The starting design was a 116-residue nanobody, and it had no position on its target that could be modelled with confidence. That target was a MarR-family DNA-binding transcriptional regulator from Actinomycetes, possibly just one domain of the protein.

Target sequence: MDLATLMFVSYRAMDERVVRVIRDAGYDVTPAQARIAQRIADDGSRLTDLAQSAQVTKQTASLLVAALEREGIVERVPDPEDGRARLIRLTERGRAASVAAMEVVMGVEKEWAEHLGPELTRDLREALVRLREVTDPYA

Starting nanobody: EVKLVESGGGLVQPGGSLRLSCAASGSTFSLLTMGWYRQTPGKQRDLVADIYPNGNTNYGDSVKGRFTISRDNTKNTVYLQMNSLKPEDTAVYYCYGYRLLGIEYWGQGTQVTVSS

The structures and binding changes described here are all computed predictions, not experimental observations. Residues are numbered sequentially along each chain, without an antibody numbering scheme. Each mutant was built on the best design so far, the current lead, and compared with it.

Computationally, the mutant carrying R99K/E104A bound less well than the starting design. Both substitutions lay in CDR3, one exchanging a guanidinium group for an amine and the other removing a negative charge. Neither design settled convincingly on the target, so there were no contacts to explain the difference, and the pair was dropped.

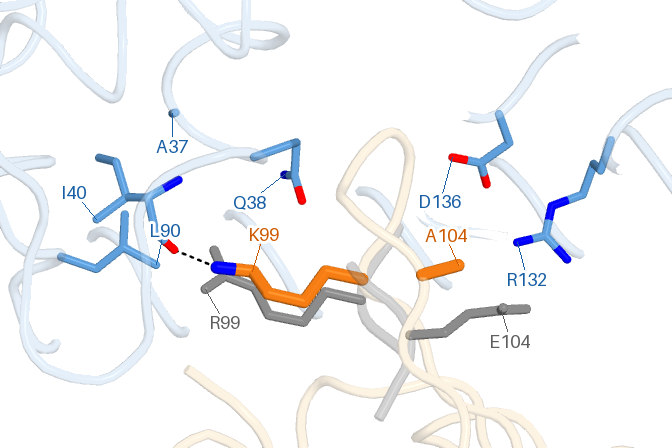
R99K/E104A near target Q38, I40 and R132, with old side chains in gray, new ones in orange and target residues in blue. In every panel, a dashed line is a polar contact in that particular model; the text counts only contacts that most of the models share.

The predicted outcome of L31I/Y52M was a gain in binding. The nanobody now took up a defined position, with I31 in CDR1 against target R95 and V99, and M52 in CDR2 against target M102 and M106. These residues line a largely hydrophobic helical face, which plausibly suited a branched aliphatic side chain and a flexible methionine. The two contributions could not be separated, and both substitutions went into the current lead.

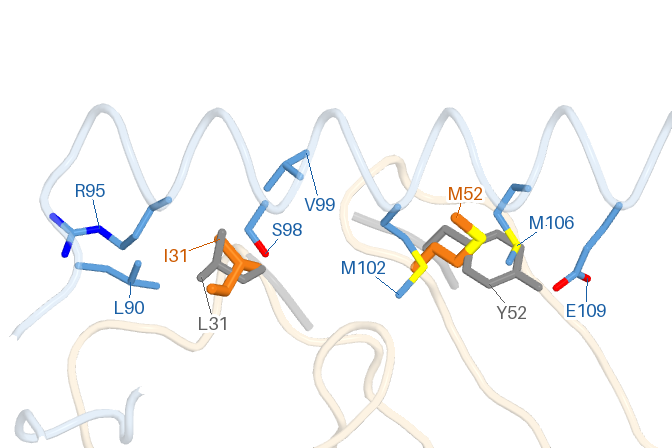
L31I/Y52M with target R95, V99, M102 and M106.

What L100E did to modelled binding was reduce it sharply. In the current lead, this CDR3 leucine lay against target A101, M102 and V105, and with glutamate the complex could no longer be placed reliably. Burying a carboxylate among those nonpolar side chains would probably be costly. Leucine stayed.

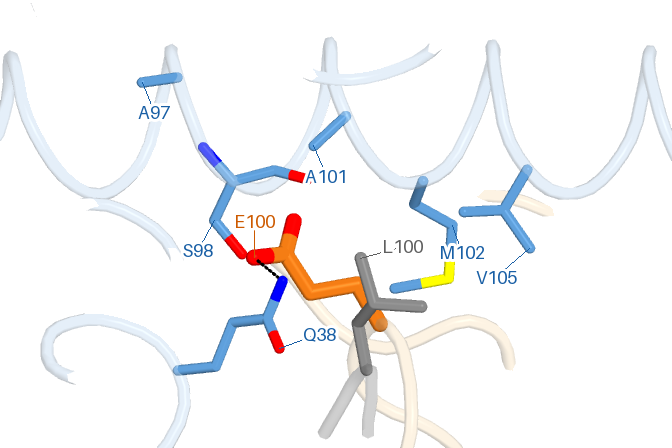
L100E with target A101, M102 and V105.

The S30W/G102S mutant was predicted to bind far less well than the current lead. Binder S30 in CDR1 had only grazed target V99, and G102 in CDR3 had only grazed target R39, yet the mutant lost its defined binding mode. The tryptophan may have been too bulky, or the loop may have needed glycine's flexibility. Neither substitution was kept.

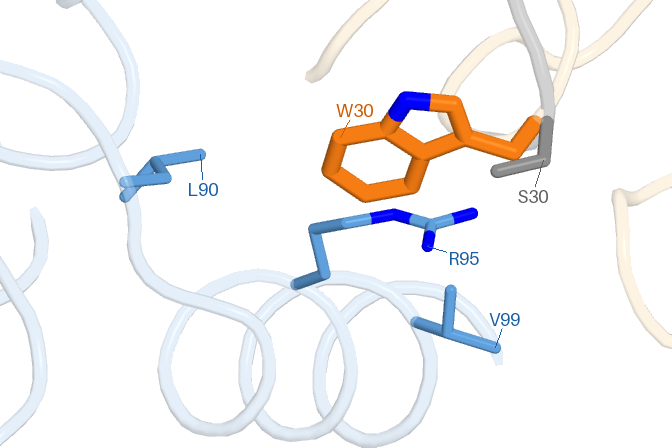
S30W with target L90, R95 and V99.

For L101G, the computed outcome was a gain in binding. The CDR3 leucine had rested on target Q38, whereas the glycine made a backbone hydrogen bond to target R39. Removing the side chain presumably let the loop approach or bend so that its main chain could reach the arginine, and that seemed worth more than the lost packing. This mutant became the current lead.

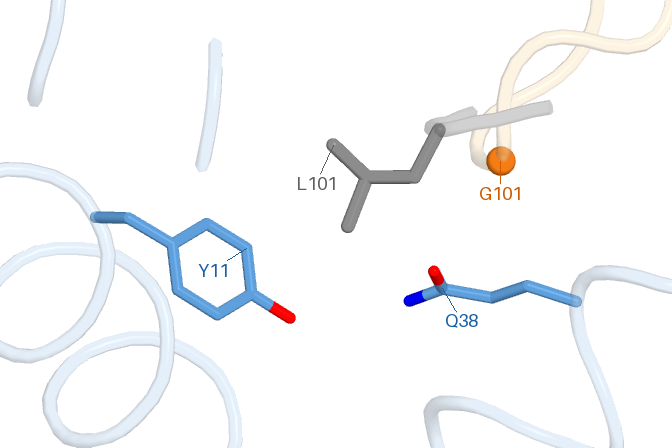
L101G with target Y11 and Q38.

I103P made essentially no difference to predicted binding. The CDR3 isoleucine had leaned on target R39, while the proline found no consistent partner, and binder L100 also lost its contact with target Q38. Those contacts apparently contributed little, or proline's stiffening of the loop made up for them. The current lead kept I103.

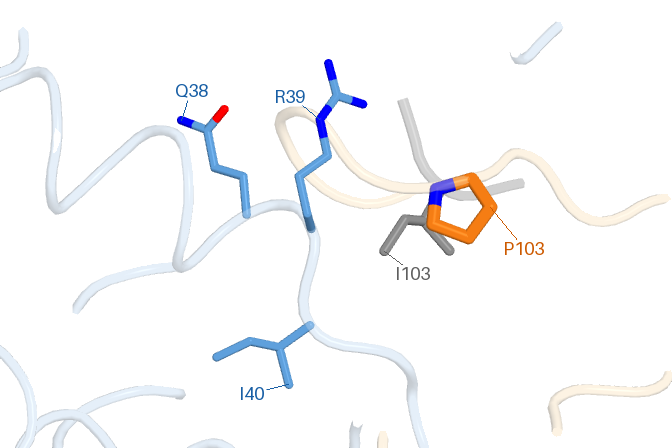
I103P with target Q38, R39 and I40.

Computationally, the binder carrying R99K/E104I fared much worse than the current lead. Binder R99 had been donating a hydrogen bond to the backbone of target I40, and binder E104 had formed a salt bridge with target R132. The mutant had no dependable placement at all. Isoleucine cannot form that bridge, and lysine is shorter than arginine with fewer ways to donate hydrogen bonds, so either change could have been responsible. Both were discarded.

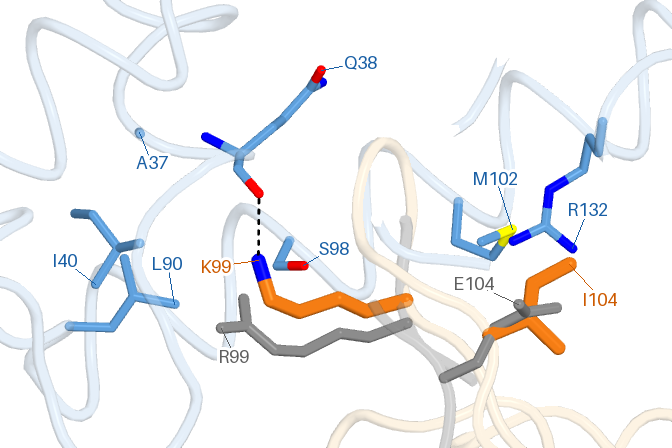
R99K/E104I with target Q38, I40 and R132.

The predicted outcome of I31F/L100I was a loss of binding. Binder F31 still lay on target R95 and V99, and I100 kept the leucine's contacts with target Q38, A101, M102 and V105 while adding S98. The contacts therefore did not explain the loss. An aromatic ring or a shifted branch point may simply have fitted less comfortably, and the current lead was unchanged.

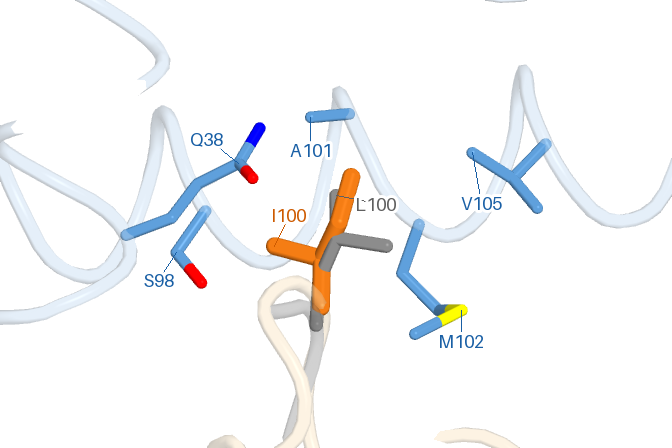
L100I with target Q38, S98, A101, M102 and V105.

T28S/I31P reduced modelled binding steeply. Binder T28 had packed against D42, in a target loop, and hydrogen-bonded to it through both backbone and side chain, while I31 had covered target R95 and V99. With both CDR1 positions changed, the nanobody's position became uncertain. Serine keeps the hydroxyl but lacks the methyl group, and proline restricts the backbone and removes its NH, so either might have unsettled the loop. Neither was carried forward.

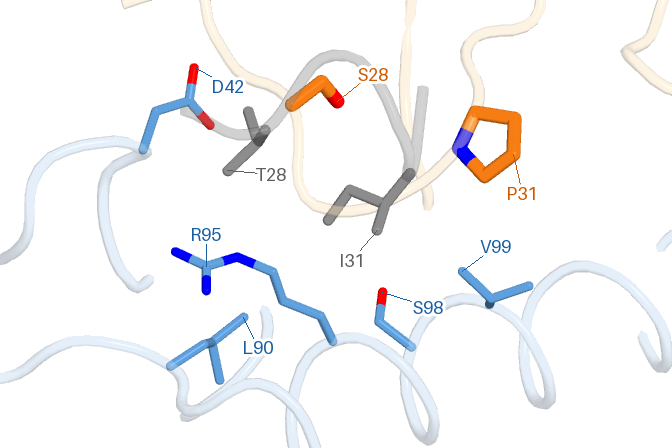
T28S/I31P with target D42, R95 and V99.

The R99Q mutant was computed to bind less well than the current lead. Glutamine preserved the hydrogen bond to the backbone of target I40, and binder S27 even gained one to target D42, so no missing contact accounted for the result. Arginine's long reach and charged guanidinium may have made it a better partner for the backbone carbonyl than a neutral amide. R99 was retained.

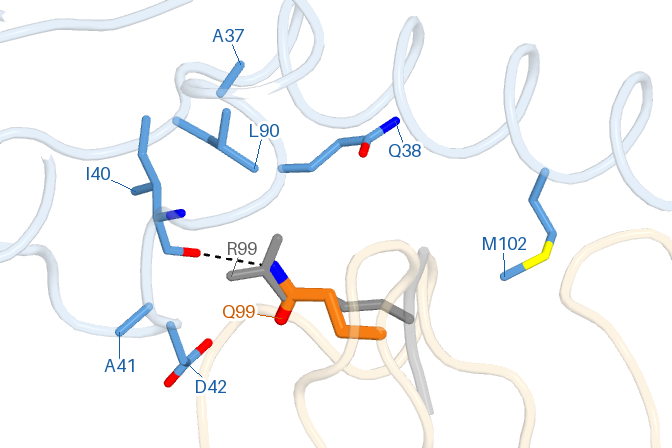
R99Q with target Q38, I40 and D42.

The predicted outcome of T33A/Y98W was a large gain in binding. In CDR1, T33 had hardly reached target M102, but the alanine packed against it. In CDR3, Y98 had contacted only M102, while the tryptophan spanned both M102 and M106. Binder I31 also picked up target S98, although binder E1 lost a backbone hydrogen bond to target D43 and binder M52 lost contact with target E103.

Methionines pack well against aromatic rings, and a broad indole together with a small nonpolar residue probably fitted this pair more closely. Neither substitution was tested alone, and both entered the current lead.

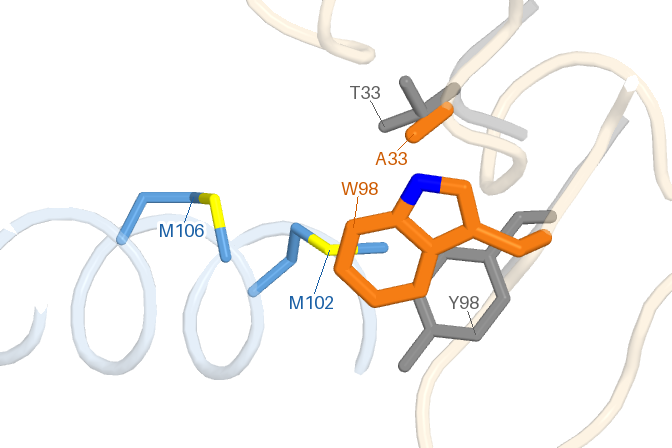
T33A/Y98W with target M102 and M106.

R99W/I103Y lowered predicted binding severely. In the current lead, R99 hydrogen-bonded to the backbone of both target Q38 and I40, and the tryptophan traded those bonds for packing on target I40 and L90. Binder I103 had only brushed target Q38 and R39, whereas the tyrosine packed against R39 and I40 and hydrogen-bonded to the R39 backbone. The new contacts apparently could not replace the arginine's, though the tyrosine may have carried a cost of its own. The pair was dropped.

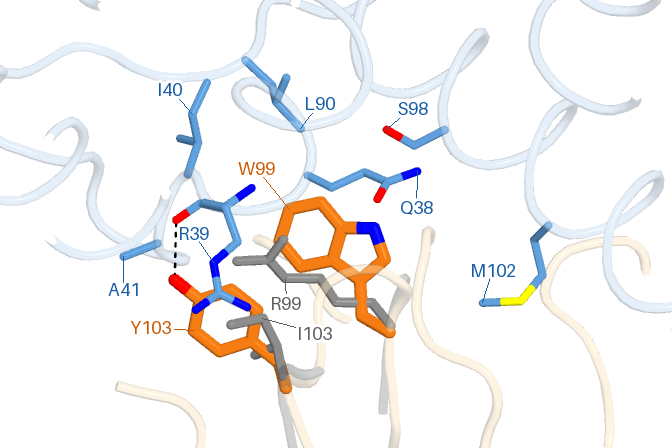
R99W/I103Y with target Q38, R39, I40 and L90.

Computationally, the binder carrying R99F bound far less well than the current lead. The phenylalanine lay against target S98 and M102, and the hydrogen bonds to the backbone of target Q38 and I40 were gone. Binder S27 gained a hydrogen bond to target R95, which did not make up the difference. As a single substitution, this suggested that position 99 was valuable for its polar grip on the target's main chain, something a nonpolar ring cannot supply. Arginine stayed.

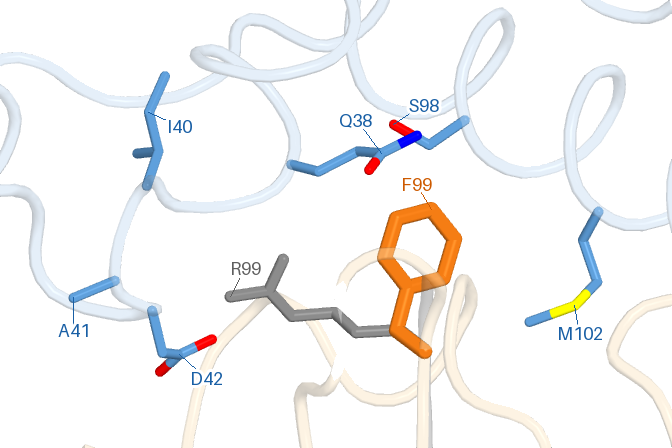
R99F with target Q38, I40, S98 and M102.

For S30T/L100K, the computed outcome was a large loss of binding. Binder T30 skimmed target V99 much as serine had. K100 formed a salt bridge with target D15 and touched V18, Q38 and V105, but gave up the leucine's contacts with target A101 and M102. Binder E1 regained its backbone hydrogen bond to target D43. Given the L100E result, the likelier cause was a charge replacing leucine at a hydrophobic site, though a role for T30 could not be excluded. Neither was kept.

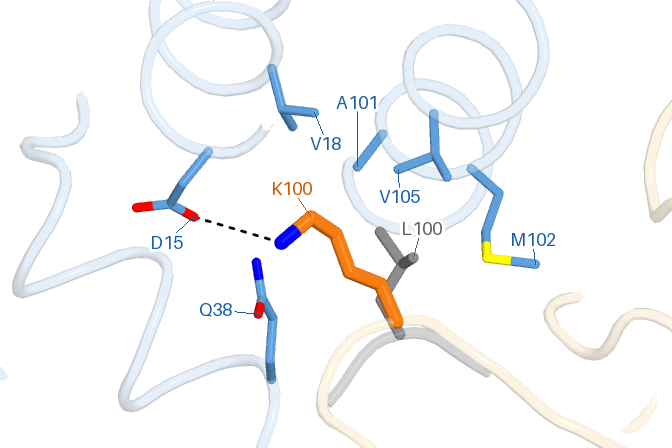
L100K with target D15, V18, Q38, A101, M102 and V105.

G101D/E104R cut modelled binding sharply. The current lead used the G101 backbone to hydrogen-bond with target R39 and E104 to pair with target R132, and the mutant could not be positioned with any assurance. Aspartate put a side chain back where removing one had helped, and arginine set a positive charge opposite another. Either could have disrupted CDR3, and both were discarded.

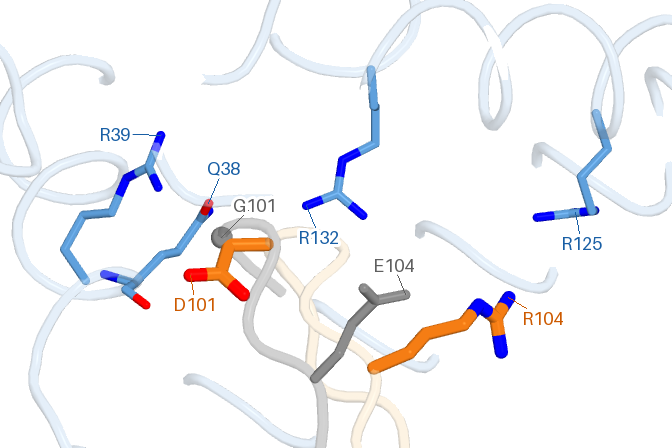
G101D/E104R with target Q38, R39 and R132.

The best design overall was the T33A/Y98W mutant, which carried L31I/T33A/Y52M/Y98W/L101G relative to the start. It was predicted to bind far better than the starting nanobody, through a confidently modelled interface.

Final nanobody: EVKLVESGGGLVQPGGSLRLSCAASGSTFSILAMGWYRQTPGKQRDLVADIMPNGNTNYGDSVKGRFTISRDNTKNTVYLQMNSLKPEDTAVYYCYGWRLGGIEYWGQGTQVTVSS

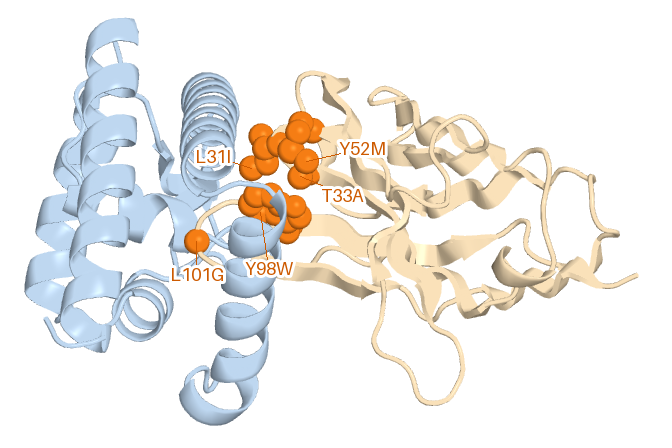
The whole final complex, with the target in pale blue, the binder in pale orange and the side chains that differ from the start as orange spheres.

The predictions favored a binder that covered the target's helical face from R95 to M106 with well-fitted nonpolar side chains. Binder I31 lay on target R95, S98 and V99, while A33, M52 and W98 gathered around target M102 and M106, with P53 and N54 extending the CDR2 contact to target V99 and E103. Binder L100 sat against target Q38, A101, M102 and V105, where leucine was the best residue tried.

Around that patch, the predictions favored specific polar anchors: arginine at binder position 99 for the backbone of target Q38 and I40, and glycine at 101 for a main-chain bond to target R39. Binder E104 paired with target R132, and S27 and T28 held target D42 with framework V2 alongside, although these positions were never varied alone. Position 103 accepted proline with little effect.

The changes to avoid, by these predictions, were a charge at binder position 100 and any of the tested replacements for R99, above all an aromatic ring. Loss of the acid at 104, proline or phenylalanine at 31, and tryptophan at 30 were also suspect, though each appeared only in a double mutant. An added contact or salt bridge did not by itself improve predicted binding when the hydrophobic fit or the backbone hydrogen bonds were sacrificed for it.